The surface that the binder covered was a long, mostly helical face of the flagellar protein FlgN from Cytobacillus. Leucine, valine, isoleucine and methionine side chains formed nonpolar patches along it, interspersed with polar and charged groups.

The target sequence was: MSAQALITSMDKLVSLHKSLHELAVKKTDIIKKGDMESLDQMMKDEQKYVAAIGKMEQARAQITQGLVADKSEPTLSDCLQVVSEEHKLLLSEKKEKLLEIVNELQERNKLNQQLVYHSLQFVNMSLSLVNPQAAAQNMNYVHPQAAKQSQSSGMFNSKV

The starting design, a helical minibinder of 87 residues, was: SLSPIRRAIAAAFLGAPPGMRSALRRVRRRLRELEAAGEDSELVRYLRRRFDFPALVYRANQELGEVLADVFPGLDVERARRFYRRL

In silico complex, binder last:
């Protein structure tokens, strides 16, 4: 296993997380519009990127293990102690880029989930205004029946 | 770095707001009560359709948790799910 293979896997992880972040940014608008069809497709695409990230992370972990064979589950930091100074600087840069894009993705996902929660609260509040008894009262008084459709109510088609 | 990366990935996808699950259950119960009472106004039908959106997101987040458990062996998905149960 080589330090170059590790660098390549880190670059791919960064690229995959950037693609997820692009989806998360677009998802904000989809949530604001309530566009279920676009959301359903975007969430399927999200699952594909997560699966690809998982496979690449497994490959990275195997490469790391090959570089530090005498330690169980070695870290990227363990690899930095056994690679050239040039490779150490590159890997440190890729690590920082990866952590940065993961943090940005986390913040956008938190925003998106809050927006979804607010959409649910709209439904909850609106349902609290639906009252079968209030509907019956309206029929009884104006209109009620309009008139009291039901008792005055022979007027303009009050029936039960 | 392995643990921090896996934790960061899981946190990016599993950090739903507290109270989401209980709010979904409350709204679903209310919609069922209105249906049982025979309430079928256009408003109630509209609000049921509007409920489908956050319900879809919640279900898809649960499915994403299953994907995470498959691709990150040893990730504590149950701990992440306990966080979601406060929704």
């Amino acid at each position: 296993m080589s330090a170059q293979a590790l660098i390549t896997s880190m670059d791919k992880l960064v690229s995959l997380h950037k693609s997820l972040h692009e989806l998360a940014v677009k998802k904000t608008d989809i949530i604001k519009k309530g566009d279920m069809e676009s959301l359903d497709q975007m969430m399927k695409d999200e699952q594909k990127y997560v699966a690809a990230i998982g496979k690449m992370e497994q490959a990275r972990a195997q490469i790391t293990q090959g570089l530090v064979a005498d330690k169980s589950e070695p870290t990227l930091s363990d690899c930095l102690q056994v690679v050239s100074e040039e490779h150490k600087l590159l890997l440190s840069e890729k690590k920082e880029k990866l952590l940065e894009i993961v943090n940005e993705l986390q913040e956008r996902n938190k925003l998106n989930q809050q927006l979804v929660y607010h959409s649910l609260q709209f439904v909850n509040m609106s349902l609290s205004l639906v009252n079968p008894q209030a509907a019956a009262q309206n029929m009884n008084y104006v209109h009620p029946q309009a008139a009291k459709q039901s008792q005055s109510s022979g007027m303009f088609n009050s029936k039960v | 770095s392995l643990s921090p990366i896996r934790r960061a990935i899981a946190a990016a996808f599993l950090g739903a707001p507290p109270g989401m699950r209980s709010a979904l259950r409350r709204v679903r119960r209310r919609l069922r009560e209105l249906e049982a009472a025979g309430e079928d106004s256009e408003l109630v039908r509209y609000l049921r359709r509007r409920f489908d959106f956050p319900a879809l997101v919640y279900r898809a987040n649960q499915e994403l948790g299953e994907v995470l458990a498959d691709v990150f062996p040893g990730l504590d998905v149950e701990r992440a799910r306990r966080f979601y149960r406060r929704l």

Every structure and binding outcome described here was computed, and none was measured. Each candidate was made from, and compared with, the best design so far, called the reference; initially this was the starting design.

## Candidate 1: A60S and N61D

In the binder's third helix, A60S and N61D replaced an alanine that rested against target Met43 and an asparagine that grazed target Met43 and Gln113. The binder with both changes was predicted to bind far less avidly than the reference, and they were discarded. No reliable pose emerged. Added polarity and charge beside a methionine may have been costly, but neither change was tested alone.

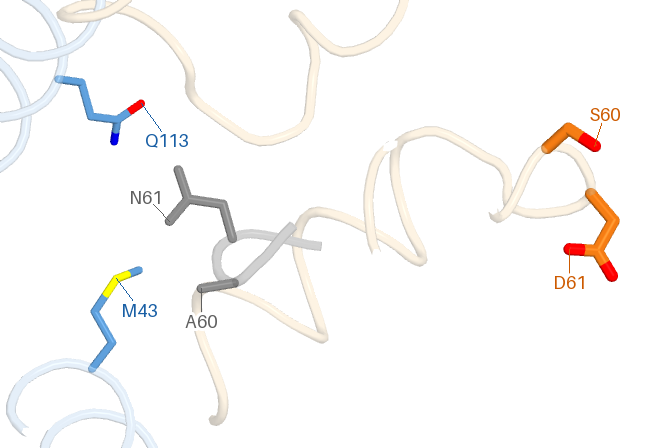
A60S and N61D are laid onto the reference pose near target Met43 and Gln113, with old side chains gray, new ones orange and target residues blue. Each close-up shows one of several predicted models, with close polar atoms joined by dashes; the text follows the consensus of the predictions, so the two can differ.

## Candidate 2: F51L

F51L removed a third-helix aromatic ring that lay against target Leu120. The variant's modelled binding underperformed the reference, so the phenylalanine stayed. The leucine scarcely reached Leu120 and the pose shifted, suggesting that a smaller hydrophobic side chain could not span the gap.

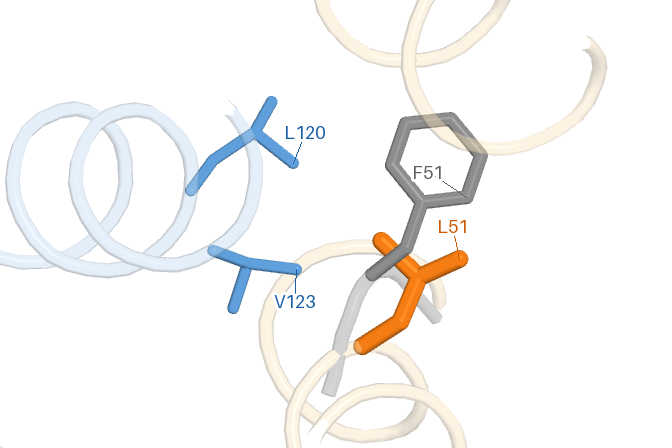
F51L is shown with target Leu120 and Val123.

## Candidate 3: I5R

I5R replaced a first-helix isoleucine in marginal contact with target Glu57. Introduced into the binder, it left the predicted affinity about the same and was not kept. The arginine found no steady partner, although the pose shifted and binder Leu56, Phe83 and Leu87 gained contacts. This position probably contributed little.

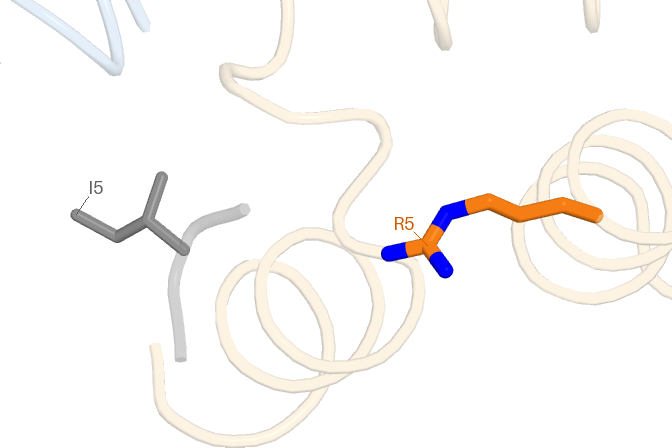
I5R is shown with the old binder laid onto the new pose and no target residue close enough to draw.

## Candidate 4: P54L

P54L replaced a proline within the third helix that touched target Leu120. The resulting binder was expected to bind far more avidly than the reference, and took its place. In a shifted pose, the leucine nestled against target Val116, Ser119 and Leu120. It probably filled this largely nonpolar patch better, while restoring the backbone amide hydrogen that a regular helix requires.

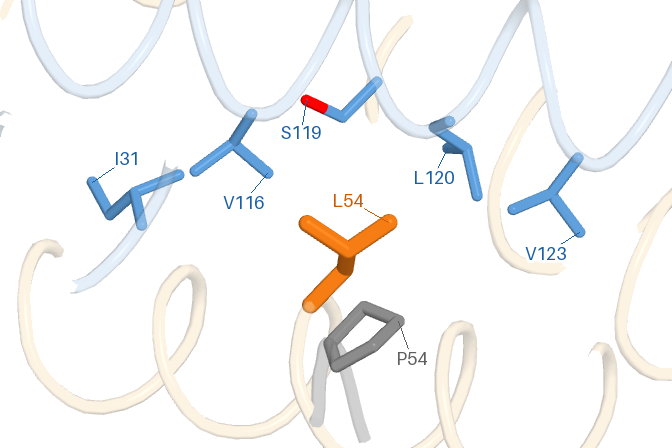
P54L is shown with target Ile31, Val116, Ser119, Leu120 and Val123.

## Candidate 5: V67A and R79W

V67A shortened a third-helix valine lying against target Val50, while R79W replaced a fourth-helix arginine that brushed target Leu99 and Asn103. The variant's computed binding paralleled the reference, and neither change was retained. The alanine nearly lost touch with Val50, whereas the tryptophan leaned on target Lys95. A loss and a gain may have cancelled.

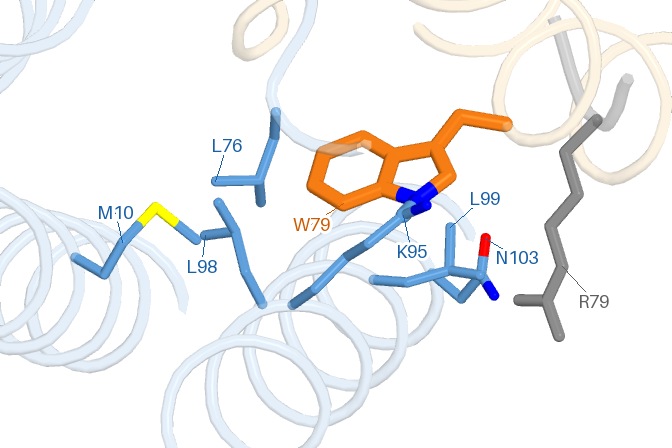
R79W is shown with target residues including Lys95, Leu99 and Asn103.

## Candidate 6: Q62R

Q62R replaced a third-helix glutamine that lightly touched target Gln113. Predicted affinity was conserved, and the reference stood. The arginine made no lasting contact, and the shifted pose traded some interactions for others, apparently with little net effect.

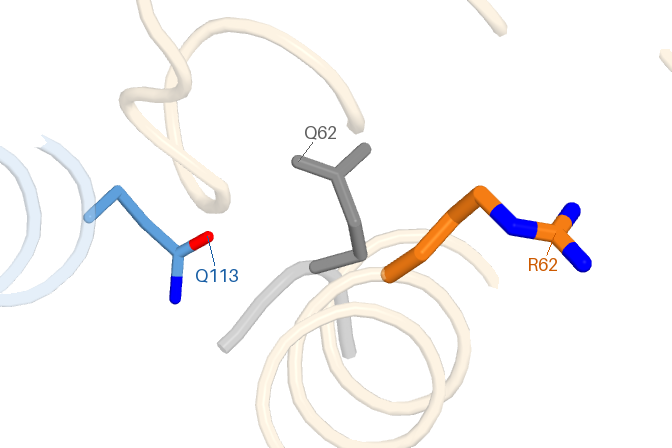
Q62R is shown with target Gln113.

## Candidate 7: F53L

F53L removed a third-helix ring that contacted target Ile30, Ile31, Gly34, Asp35, Met36 and Leu39. This binder was predicted to bind about as avidly as the reference and was set aside. The leucine lost both isoleucines but kept the other partners, which suggested that the aromatic ring was dispensable.

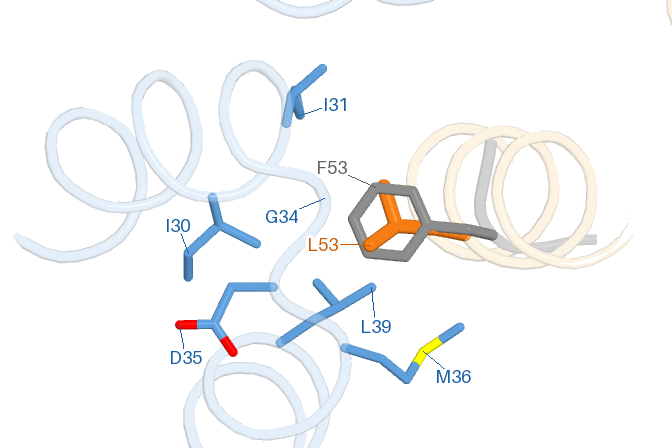
F53L is shown with target Ile30, Ile31, Gly34, Asp35, Met36 and Leu39.

## Candidate 8: E39H and R50S

E39H replaced a loop glutamate that skimmed target Val130 and Asn131. R50S removed a third-helix arginine that touched target Val123 and hydrogen-bonded to target Ser119 and the Ile31 backbone. The variant's modelled binding matched the reference, which was retained. The histidine settled against target Val130 and Pro132, while the serine made neither hydrogen bond. Better loop packing may have offset that loss.

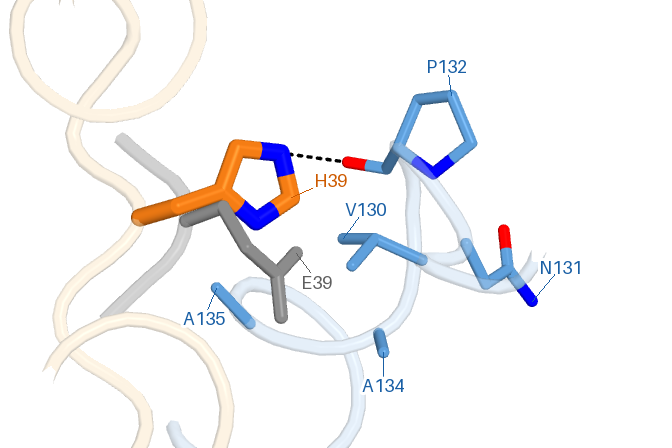
E39H is shown with target Val130, Asn131, Pro132, Ala134 and Ala135.

## Candidate 9: L14S and E39L

L14S replaced a first-helix leucine in slight contact with target Asn109 and Gln113, and E39L replaced the loop glutamate near target Val130 and Asn131. Together they improved the predicted affinity, and this candidate became the reference.

The backbone of binder Ser14 hydrogen-bonded to target Asn109 and Gln113, and binder Leu39 met target Ala135. A small serine may have let the helix approach the polar amides, while leucine suited a nonpolar neighbor, but their contributions could not be separated.

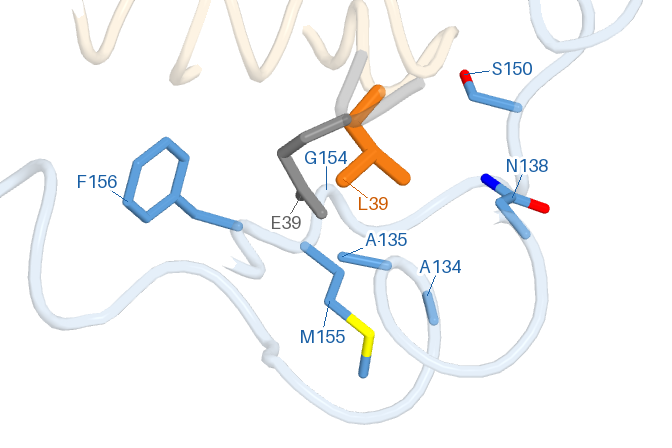
E39L is shown with target residues including Ala134, Ala135 and Asn138.

## Candidate 10: M20N and F51V

M20N replaced a second-helix methionine lying across target Gln113, Val116 and Tyr117, and F51V removed the ring on target Leu120. The binder with this pair was expected to bind less avidly than the reference and was dropped. The asparagine kept Tyr117 and hydrogen-bonded to the Gln113 backbone but lost Val116; the valine touched target Val123 instead of Leu120. As with F51L, poorer coverage of Leu120 was a plausible cause, although M20N may have contributed.

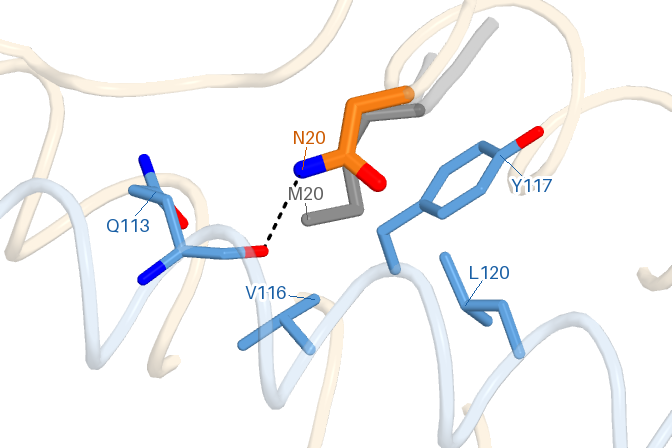
M20N is shown with target Gln113, Val116, Tyr117 and Leu120.

## Candidate 11: L64R and D76N

L64R replaced a third-helix leucine touching target Leu20 and Asn109. D76N neutralized a loop aspartate that formed a salt bridge with target Lys95, near target Glu96. The variant's predicted binding fell short of the reference, and both changes were rejected.

In a shifted pose, the arginine paired with target Glu46 and hydrogen-bonded to Asn109, but lay near the positive charge of target Lys27. The new asparagine had no steady partner. Repulsion, lost nonpolar packing or the missing Lys95 salt bridge could each have outweighed the new bonds.

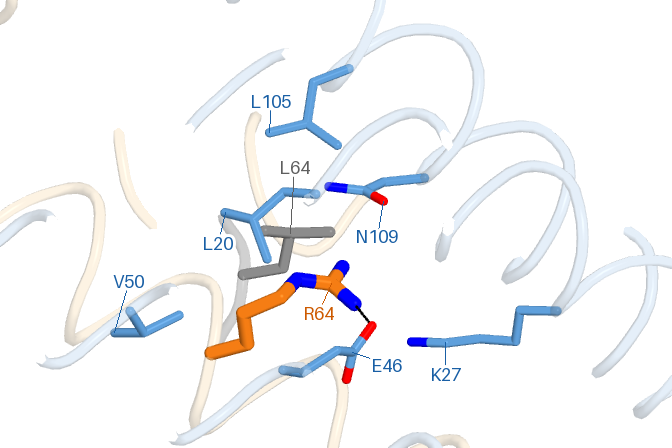
L64R is shown with target residues including Leu20, Lys27, Glu46 and Asn109.

## Candidate 12: Y58P

Y58P replaced a third-helix tyrosine whose backbone hydrogen-bonded to target Gln113. Introduced into the binder, it compromised the computed affinity and was not kept. The proline touched target Val116, but the bond to Gln113 disappeared, as did backbone bonds from other binder residues to target Asn109. Proline probably strained the helix in the middle of the interface.

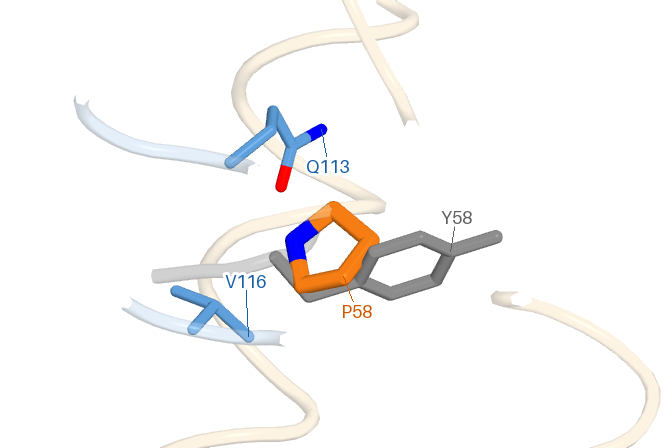
Y58P is shown with target Gln113 and Val116.

## Candidate 13: N61H

N61H replaced a third-helix asparagine that hydrogen-bonded to target Lys27 and Gln113 and, through its backbone, to Asn109. This binder was predicted to bind about as avidly as the reference, which stayed in place. The histidine lay against Asn109 and Gln113 without those bonds. As the pose shifted, binder Phe13 and Ser14 also lost their bonds to target Asn109, but binder Arg6 gained a salt bridge with target Glu57, perhaps compensating.

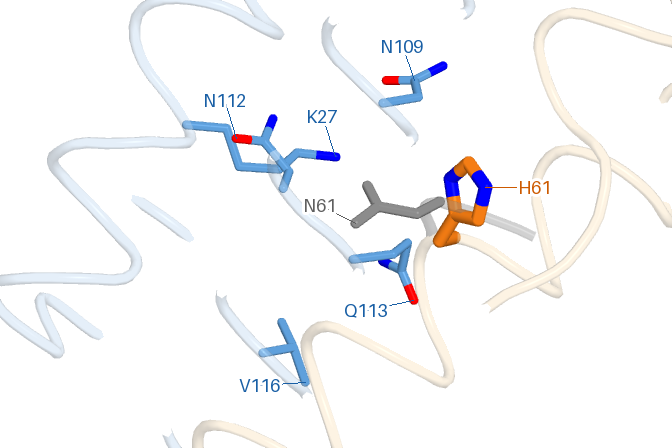
N61H is shown with target Lys27, Asn109, Asn112, Gln113 and Val116.

## Candidate 14: F53Y and L64I

In the third helix, F53Y added a hydroxyl to the ring beside target Ile30, Met36 and Leu39, while L64I reshaped the side chain touching target Leu20 and Asn109. The variant's modelled binding outperformed the reference, and both changes were carried forward.

The tyrosine hydrogen-bonded to the Ile30 backbone while keeping Met36 and Leu39, and the isoleucine lay against target Glu46 and Asn109. The added bond, the altered packing or both may have been responsible.

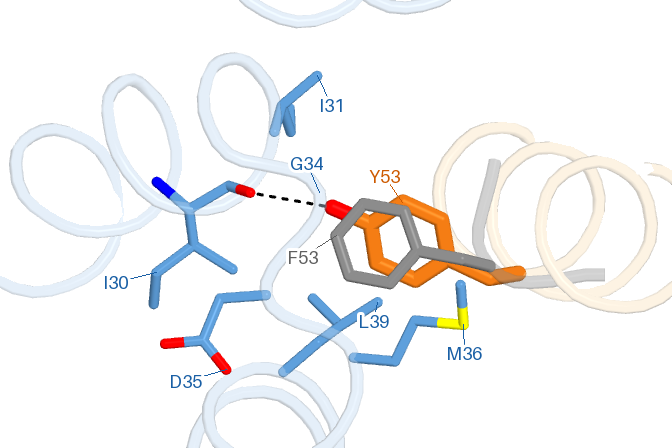
F53Y is shown with target Ile30, Ile31, Gly34, Asp35, Met36 and Leu39.

## Candidate 15: F13Y

F13Y added a hydroxyl to a first-helix phenylalanine that rested on target Gln106 and bonded through its backbone to target Asn109. Predicted affinity was compromised, and the change was discarded. The tyrosine kept both interactions and also reached target Val102, so its own contacts did not explain the result. Elsewhere, binder Asp76 and Arg79 lost salt bridges with target Lys95 and Glu96, a possible indirect cost.

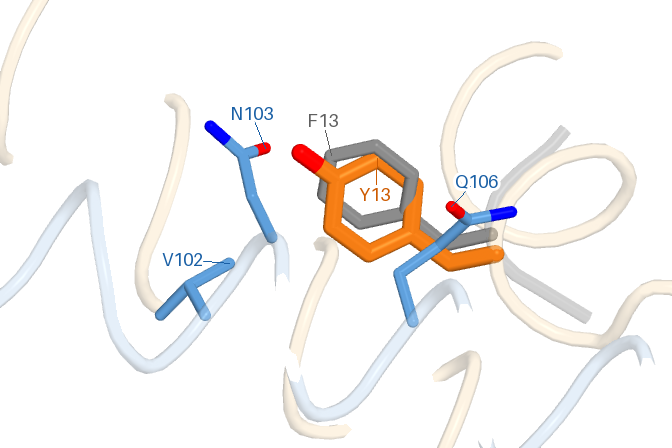
F13Y is shown with target Val102, Asn103 and Gln106.

## The final design and the target's preferences

The best design overall was candidate 14, which carried L14S, E39L, F53Y, P54L and L64I and was predicted to bind far better than the starting design.

Its sequence was: SLSPIRRAIAAAFSGAPPGMRSALRRVRRRLRELEAAGLDSELVRYLRRRFDYLALVYRANQEIGEVLADVFPGLDVERARRFYRRL

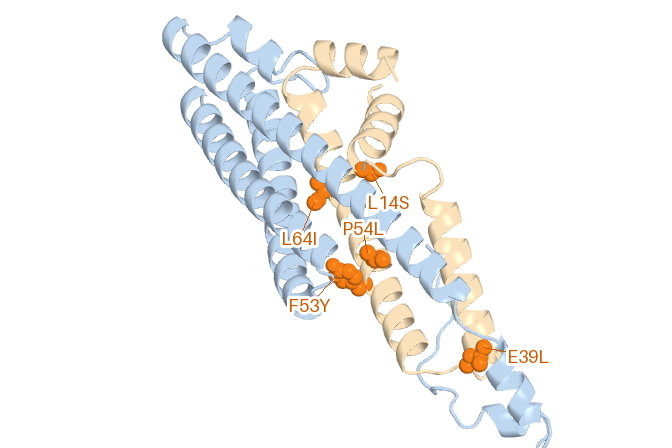
The final complex is shown with the target pale blue, the binder pale orange and the side chains that differ from the start as orange spheres.

The predictions favored substantial hydrophobic side chains around target Val116 and Leu120. Binder Leu54 gave the clearest gain from a single change, and Phe51 outperformed leucine. Binder Met20, Leu24 and Val57 also covered this patch, although their individual worth was untested. Against target Met36 and Leu39, binder position 53 accepted leucine or phenylalanine, and tyrosine was favored in combination with Ile64. A small serine at binder position 14 and a nonpolar leucine at 39 were likewise favored as a pair.

Polar contacts completed the modelled interface: binder Ser14, Tyr58 and Asn61 engaged the target's Asn109 and Gln113 patch, while binder Asp76 and Arg79 complemented target Lys95 and Glu96. Some hydrogen bonds proved replaceable, and extra contacts did not always help.

The predictions argued against proline at binder positions 54 and 58, a smaller side chain at 51 and tyrosine at 13. More tentatively, because these changes came in pairs, they disfavored added polarity at binder positions 20 and 60, new charge at 61 and 64, and loss of the negative charge at 76.